A binder at this site on the DUF2247 family protein had to cover exposed hydrophobic side chains while accommodating the charges around them. Leucines, a valine, alanines and a tyrosine formed a mostly helical patch, bordered by an arginine, several acidic residues and a loop with backbone groups available for hydrogen bonding.

Target sequence: MNKFGEIGLVTSWGDVAFGAAHGLLSVEEVARYALSCVDGSTSDDVLPALLDLAYGGLPISDAVRVCESLASPEELSAAKDRWEYAAVRDVLALDTPIEQKLTDLADVYALFGYPEEMEGFVYYMPLREDRANPETSSMPSKVRLLANAEKCLQDKEAKIGLGRR

Starting minibinder, 63 residues: MSRAVRIYRTAKKALYKEYKKQLAAFPDINSPEARAILRAMRLGVAALLKKELELKEEEKRRQ

A model of the two together, with the target as the first chain:
């Protein structure tokens, strides 16, 4: 659960709810996070919910509902972009060959439900410029796809507030 | 079931039993006294769960 700390963000309950709902976090990982939130200052308003999660016995759908109840609406709405940023950043940061990066980026695309803003770096998706004029599509597509992934990362970095806010 | 789970399952049961005895003195579950006992119980359970996780993680690192 320290993925967000590694990129300069504090994990929110929106992140945990989204991760649990989309298979990015196990019930055990949710339980560990909930337990880490319990101390002598934890309010009575949330303490029972944290323990329900910390036992680790909830079906994942119940765990998601509890996590969502602990999140603000703002945290819930921001979580998808925060997870997408982290996933793309992790792939690009690994010291792996370009072909592996492109394969992993396509997996990220599928994992997040085929978001339109990721289509530009998915190797099996036709690019619009490739359809417009076949003679000009001679540029190395792998390099172009990777550049599109870097652009996507930069756009998400601004959207999730890494920097000024 | 791991050794950590077995050890701390018994400790959690003993903790619940102790706090049930304390709550018997305060039949109104909404009273300040009953709420304080319930809070103490919950914090105690959390402490036992943290120790259980620490032991499980130590066991995995040794493998």
């Amino acid at each position: 659960m320290n993925k967000f700390g590694e990129i300069g963000l504090v994990t929110s309950w929106g992140d945990v709810a989204f991760g649990a709902a989309h298979g990015l976090l196990s019930v055990e990982e949710v339980a560990r996070y909930a337990l880490s939130c319990v101390d002598g200052s934890t309010s009575d308003d949330v303490l029972p919910a944290l323990l329900d999660l910390a036992y680790g016995g909830l079906p994942i759908s119940d765990a998601v509902r509890v996590c969502e109840s602990l999140a603000s609406p703002e945290e819930l709405s921001a979580a998808k972009d925060r997870w997408e940023y982290a996933a793309v950043r992790d792939v690009l940061a690994l010291d792996t060959p370009i072909e592996q990066k492109l394969t992993d980026l396509a997996d990220v695309y599928a994992l997040f439900g085929y978001p339109e803003e990721m289509e530009g770096f998915v190797y099996y998706m036709p690019l619009r410029e490739d359809r417009a004029n076949p003679e000009t599509s001679s540029m190395p597509s792998k390099v172009r796809l990777l550049a599109n992934a870097e652009k996507c990362l930069q756009d998400k970095e601004a959207k999730i507030g890494l920097g000024r806010r | 079931m791991s050794r950590a789970v077995r050890i701390y399952r018994t400790a959690k049961k003993a903790l619940y039993k102790e706090y049930k005895k304390q709550l018997a003195a305060f039949p109104d579950i909404n009273s300040p006294e009953a709420r304080a006992i319930l809070r103490a119980m919950r914090l105690g359970v959390a402490a036992l769960l943290k120790k259980e996780l620490e032991l499980k993680e130590e066991e995995k690192r040794r493998q």

The binder's second helix lay across the patch, with an arginine reaching the acidic loop, while its first helix offered a tyrosine. Every structure here was computed, and every binding outcome was inferred from those models rather than measured. Each mutant was made from, and compared with, the best design up to that point, called the parent sequence.

## Mutant 1: L49T+K50R

The binder's Leu49, on helix 2, rested against target Leu35 and Ala54. Its neighbour Lys50 lay on target Leu35 and hydrogen-bonded to the Val38 backbone. Grafting L49T+K50R onto the parent sequence greatly loosened its predicted grip, and no reliable pose emerged. The smaller, more polar threonine may have covered the patch poorly, but its effect could not be separated from the arginine's.

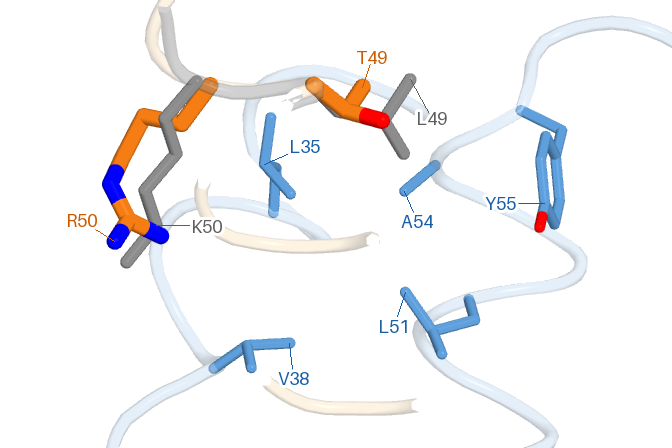
L49T+K50R near target Leu35, Val38 and Ala54, with old side chains gray, new ones orange and target residues blue. Each close-up shows one of several predicted models, with close polar atoms joined by dashes; the text follows the consensus of the predictions, so the two can differ.

## Mutant 2: L43F

L43F put an aromatic ring on helix 2, where the binder's Leu43 touched target Leu47. The variant was predicted to bind far less tightly than the parent sequence and could not be placed with confidence. A rigid phenyl ring may have fitted this edge of the patch badly, though there were no dependable contacts to show why.

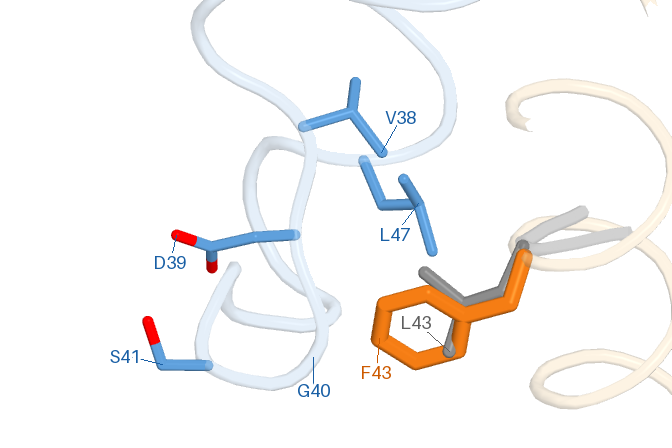
L43F beside target Val38, Asp39, Gly40 and Leu47.

## Mutant 3: R39L+E57D

These edits lay at opposite ends of the helix 2 contact surface. Binder Arg39 formed a salt bridge with target Asp44 and hydrogen bonds to the backbone of Gly40 and Thr42, while binder Glu57 paired with target Arg32. R39L+E57D sharply weakened predicted binding, leaving no credible pose. A leucine side chain can make none of the arginine's polar bonds, which suggested one cause.

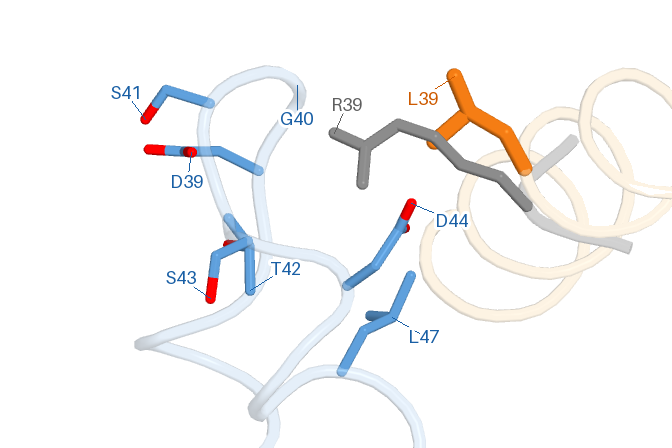
R39L at the target loop containing Gly40, Thr42 and Asp44.

## Mutant 4: E57D

E57D alone shortened the binder's acidic partner for target Arg32 by one methylene. The predicted consequence for complex formation was a gain, and the edit entered the parent sequence. Asp57 kept the salt bridge, perhaps with less flexibility to give up on binding. This also pointed to R39L as the damaging edit in mutant 3.

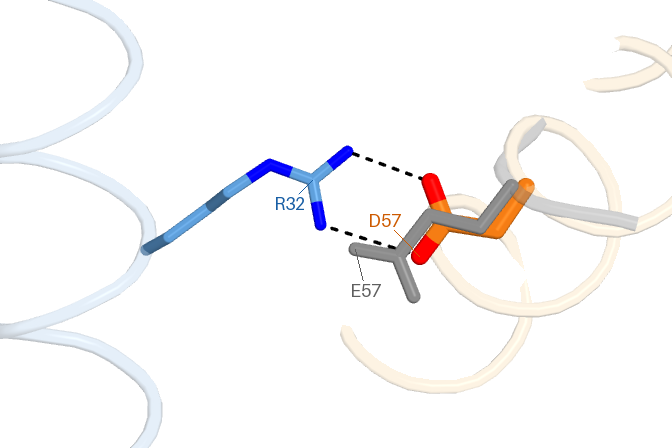
E57D opposite target Arg32.

## Mutant 5: R39G+L43F

This pair removed the binder side chain bonded to target Gly40, Thr42 and Asp44, and replaced the leucine that met target Leu47. With R39G+L43F in place, modelled binding was far weaker than for the parent sequence, and the binder's position was uncertain. L43F had already been harmful alone; glycine may have added to the damage by dropping the loop bonds and destabilizing the helix.

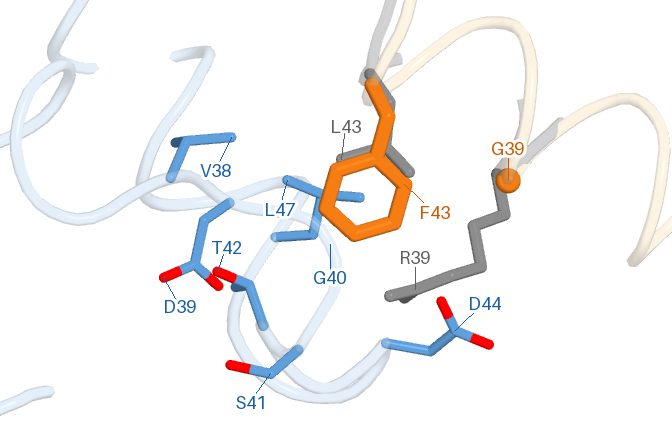
R39G+L43F near target Gly40, Thr42, Asp44 and Leu47.

## Mutant 6: L43V+K60R

Binder Leu43 sat against target Leu47, whereas binder Lys60, near the end of helix 2, only grazed target Glu28. Adding L43V+K60R to the parent sequence severely loosened its computed hold, with no trustworthy arrangement of the two chains. Valine may have been too short to reach the patch, although neither edit was tested alone.

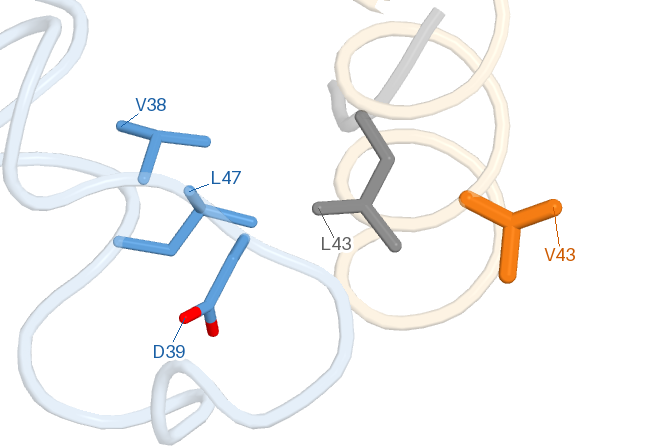
L43V beside target Val38, Asp39 and Leu47.

## Mutant 7: R39K+K50H

R39K+K50H changed two binder side chains that hydrogen-bonded to the target's backbone, the arginine at Gly40 and Thr42 and the lysine at Val38. The complex was predicted to be much less tight than that of the parent sequence, and its geometry was unresolved. Lysine keeps the charge but lacks arginine's broad array of donors, and histidine has less reach than lysine, so either edit could have cost backbone bonds.

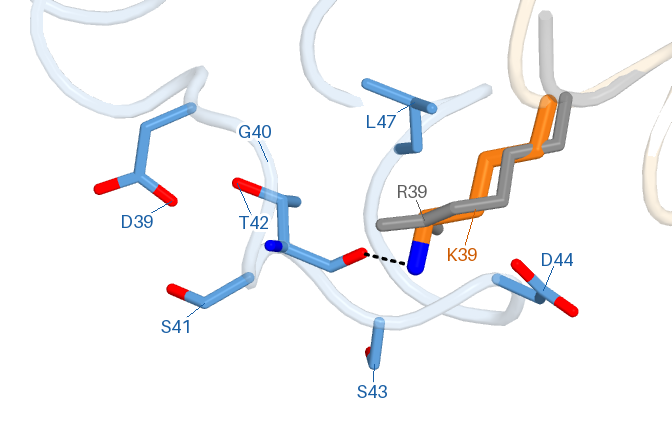
R39K facing target Gly40, Thr42 and Asp44.

## Mutant 8: R39S

R39S put a small hydroxyl side chain where the binder's arginine had reached target Gly40, Thr42 and Asp44. It greatly weakened predicted binding and gave no dependable pose. As a single edit, it indicated that this parent sequence relied on Arg39, probably for a network of loop bonds that serine could not span.

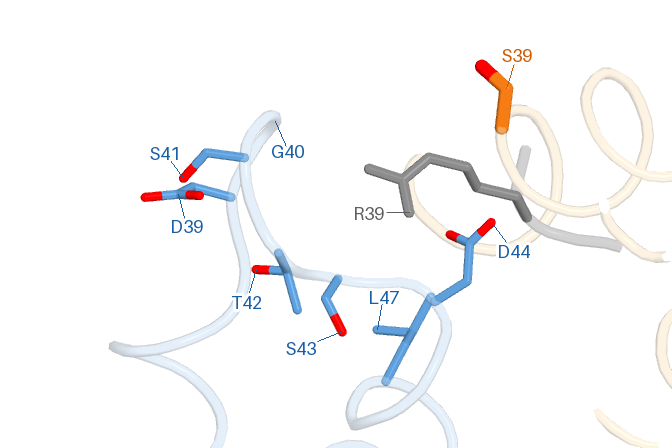
R39S alongside the target loop from Asp39 to Asp44.

## Mutant 9: L43A+K50E

L43A+K50E trimmed the binder's contact with target Leu47 and reversed the charge of the lysine that met target Leu35 and Val38. The computed result was a large loss of binding, without a convincing pose. Alanine would bury less surface, and glutamate cannot donate the lysine's backbone hydrogen bond. Both may have contributed.

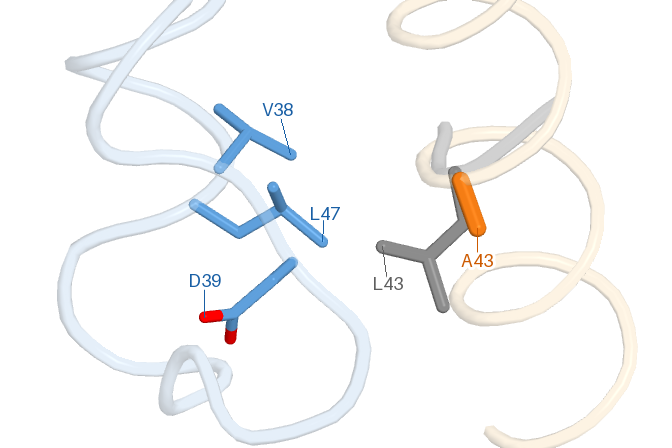
L43A near target Val38, Asp39 and Leu47.

## Mutant 10: L49E+L53E

In the parent sequence, binder Leu49 covered target Leu35, Ala54 and Tyr55, and binder Leu53, a turn further along, lay against target Arg32 and Leu35. With L49E+L53E in place, predicted binding was far weaker, and no pose could be trusted. Stripping water from two carboxylates to set them on a hydrophobic surface probably cost more than pairing with target Arg32 could repay.

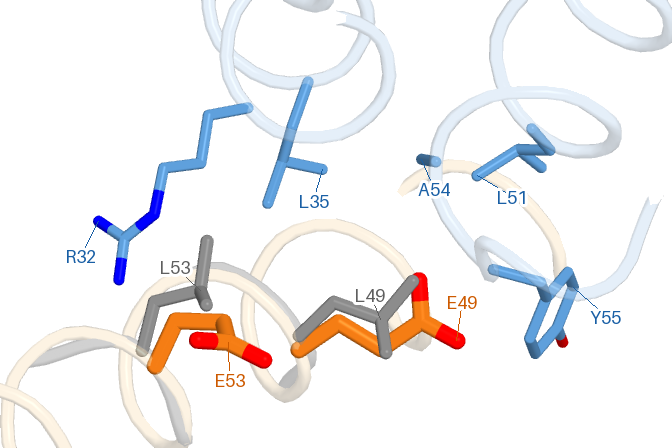
L49E+L53E over target Arg32, Leu35, Ala54 and Tyr55.

## Mutant 11: R39Y

Here tyrosine replaced the binder arginine that held target Asp44 and the adjoining backbone. Introducing R39Y greatly loosened the modelled grip and left the placement in doubt. Tyrosine offers length and a hydroxyl, but a single neutral donor apparently could not reproduce the bonds this parent sequence used.

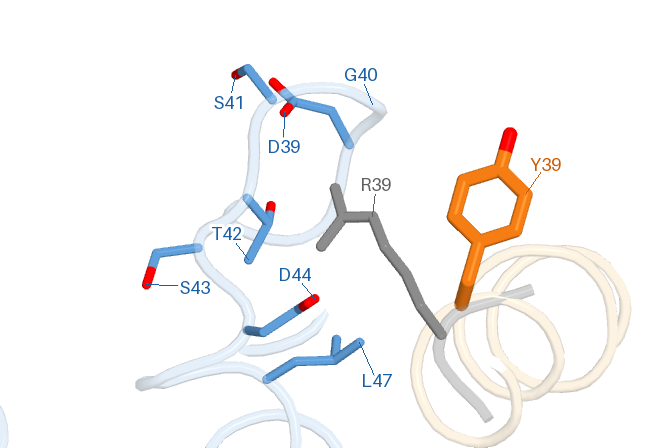
R39Y near target Gly40, Thr42, Asp44 and Leu47.

## Mutant 12: L43W+L53F

L43W+L53F enlarged two binder leucines, the first touching target Leu47 and the second target Arg32 and Leu35. The variant was predicted to bind more tightly and became the parent sequence.

Trp43 lay against target Val38, Asp39 and Gly40, while Phe53 kept the leucine's partners and added target Glu28. On binder helix 1, Lys12 and Lys13 now met target Tyr55, and binder Tyr16 hydrogen-bonded to target Asp52. Meanwhile binder Arg39 lost its backbone hydrogen bonds, and binder Ala46 eased away from target Val38. Broader aromatic coverage plausibly outweighed those losses, but neither edit could be credited alone. Given the result for L43F, simply adding a ring at position 43 was not enough.

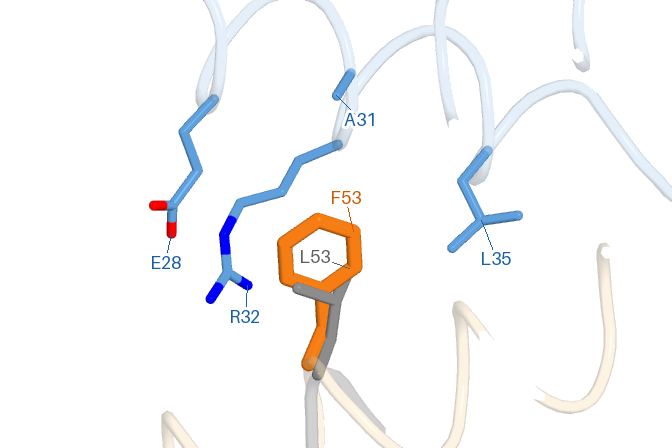
L53F among target Glu28, Ala31, Arg32 and Leu35.

## Mutant 13: Y16H+Y19E

On helix 1, binder Tyr16 hydrogen-bonded to target Asp52 and leaned on Tyr55, while binder Tyr19 brushed target Pro48. Y16H+Y19E weakened predicted binding by a wide margin. His16 still met target Tyr55 but lacked the hydrogen bond, and Glu19 found no lasting partner. Binder Lys13 also left target Tyr55, and binder Lys20 lost its salt bridge to target Asp52. Histidine's shorter reach, or the added negative charge near an acidic surface, may have loosened this helix's hold.

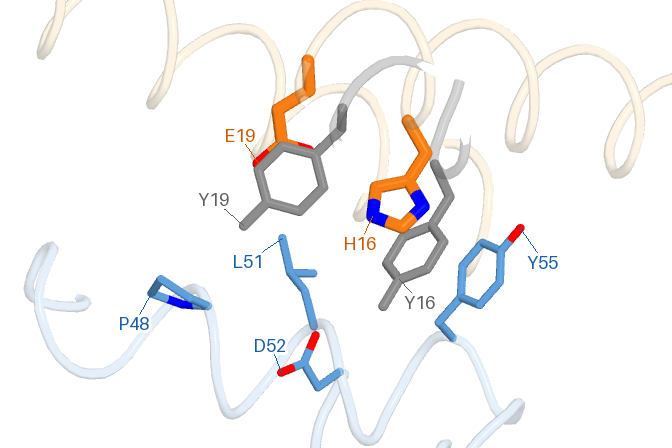
Y16H+Y19E near target Pro48, Leu51, Asp52 and Tyr55.

## Mutant 14: A46V+L49I

In the middle of helix 2, binder Ala46 only skimmed target Leu35, Val38 and Leu51, while binder Leu49 covered target Leu35, Ala54 and Tyr55. A46V+L49I brought a predicted gain in binding, and both edits were carried forward.

Val46 settled against target Val38, and Ile49 retained the leucine's partners. Binder Tyr19 and Val45 gained contact with target Leu51, although binder Lys50 lost its backbone hydrogen bond. Together the edits probably filled the hydrophobic centre more snugly.

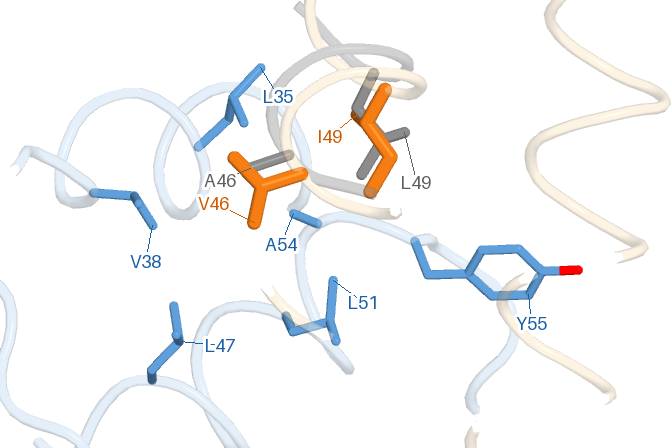
A46V+L49I against target Leu35, Val38, Leu51, Ala54 and Tyr55.

## Mutant 15: A14E

Binder Ala14, on helix 1, had no persistent contact with the target. With A14E in place, computed binding was about the same, and the parent sequence was retained. Glu14 also stayed clear of the target, so its charge presumably remained in water.

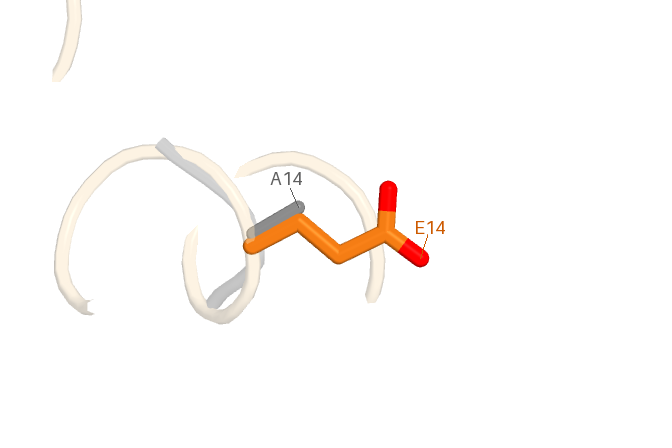
A14E on the binder, with no target residue near enough to draw.

## Mutant 16: K13E+F53E

Binder Lys13 rested on target Tyr55, and binder Phe53 spanned target Glu28, Arg32 and Leu35. Grafting K13E+F53E onto the parent sequence greatly loosened its predicted grip, and no reliable complex was obtained. Glu53 would replace a broad nonpolar face with a charge near target Leu35 and Glu28, a plausible cause that this pair alone could not establish.

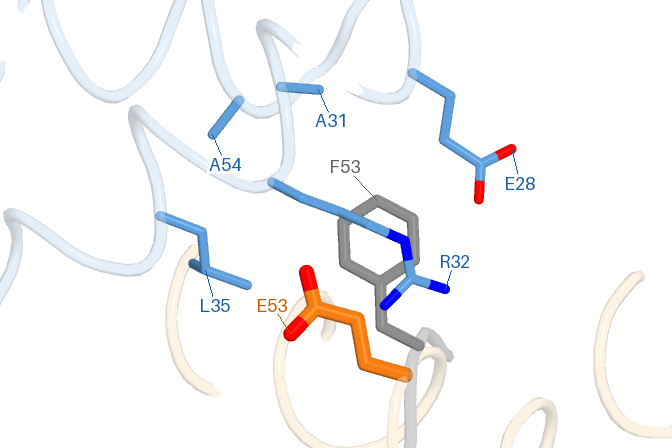
F53E near target Glu28, Arg32 and Leu35.

## Mutant 17: K12I

K12I exchanged a flexible helix 1 lysine, lying against target Tyr55, for a branched hydrophobic residue. The variant was predicted to bind far less tightly than the parent sequence.

Ile12 still touched target Tyr55, but the binder shifted. Its Arg9, Tyr16 and Tyr19 made new contacts with target Tyr55, Asp52 and Asp44, respectively. However, binder Arg39 lost its salt bridge to target Asp44, and binder Arg42 left target Pro48 and Leu51. Accommodating isoleucine may have favored helix 1 contacts at the expense of helix 2.

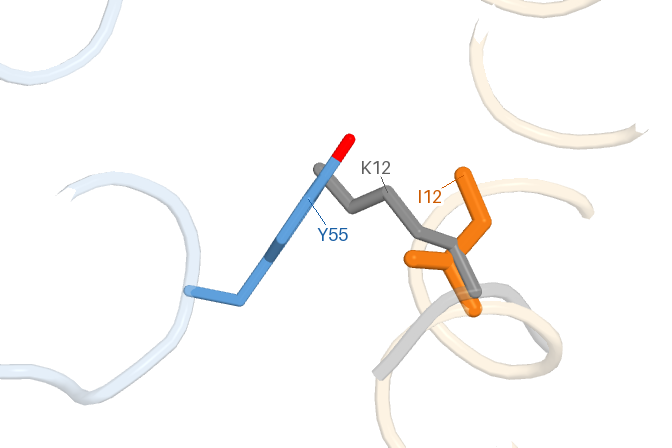
K12I beside target Tyr55.

## Mutant 18: K13E

K13E alone reversed the charge of the binder's other lysine on target Tyr55. It had essentially no effect on predicted binding and was not kept. Glu13 still lay against the ring, suggesting that this contact did not need a positive charge. That made F53E the likely source of the loss in mutant 16.

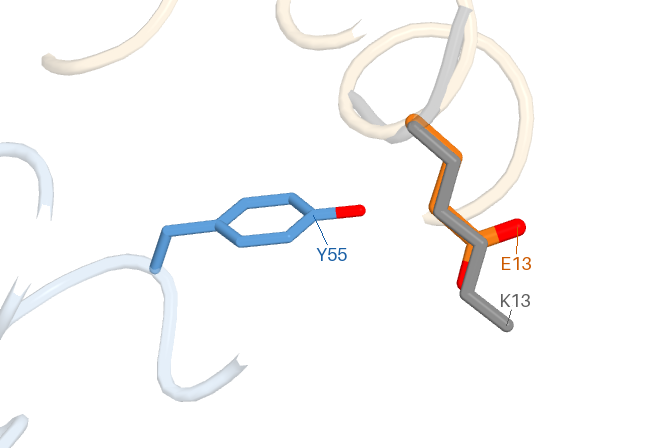
K13E next to target Tyr55.

## Mutant 19: K13S+R39V

K13S+R39V shortened the binder lysine on target Tyr55 and removed the arginine paired with target Asp44. The pair made no appreciable difference to modelled binding, so the parent sequence stood. Ser13 hydrogen-bonded to target Tyr55, while Val39 scarcely reached target Asp44. Binder Arg39 may have mattered less once its backbone bonds were gone and packing elsewhere had grown, though compensation by Ser13 could not be excluded.

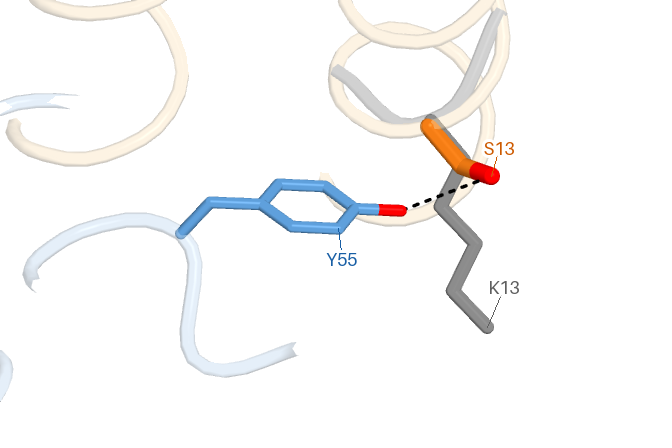
K13S alongside target Tyr55.

## What the target favored

The best design was mutant 14, which carried L43W+A46V+L49I+L53F+E57D and was predicted to bind far better than the start, with a confidently modelled interface.

Final sequence: MSRAVRIYRTAKKALYKEYKKQLAAFPDINSPEARAILRAMRWGVVALIKKEFELKDEEKRRQ

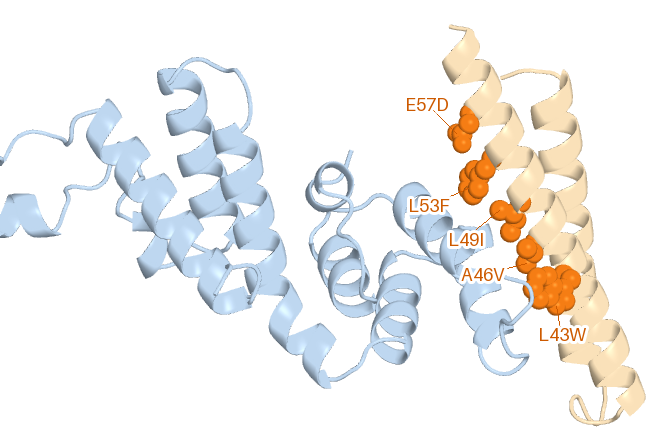
The whole final complex, with the target pale blue, the binder pale orange and side chains that differ from the start as orange spheres.

The predictions favored a continuous hydrophobic face on binder helix 2. Its Val45, Val46 and Ile49 covered the patch formed by target Leu35, Val38, Leu51, Ala54 and Tyr55. Aromatic residues, introduced together, flanked that centre: binder Trp43 at target Val38, Asp39 and Leu47, and binder Phe53 at target Glu28, Arg32 and Leu35. The long side chains of binder Arg42 and Lys50 added packing.

Around the rim, the models favored complementary charges, with binder Asp57, Lys56, Lys20 and Arg39 pairing with target Arg32, Glu28, Asp52 and Asp44, respectively. Aspartate did better than glutamate at position 57. On helix 1, they favored lysine over isoleucine at position 12 and retaining Tyr16 and Tyr19, which engaged target Leu51, Asp52 and Tyr55. Binder positions 13 and 14 tolerated change.

The predictions argued against acidic or small polar residues on the hydrophobic face, and against a smaller side chain or a lone phenylalanine edit at position 43, though much of that evidence came from paired edits. They also favored keeping Arg39 wherever it held the target's loop backbone; its replacement was tolerated only in the better-packed design, alongside K13S.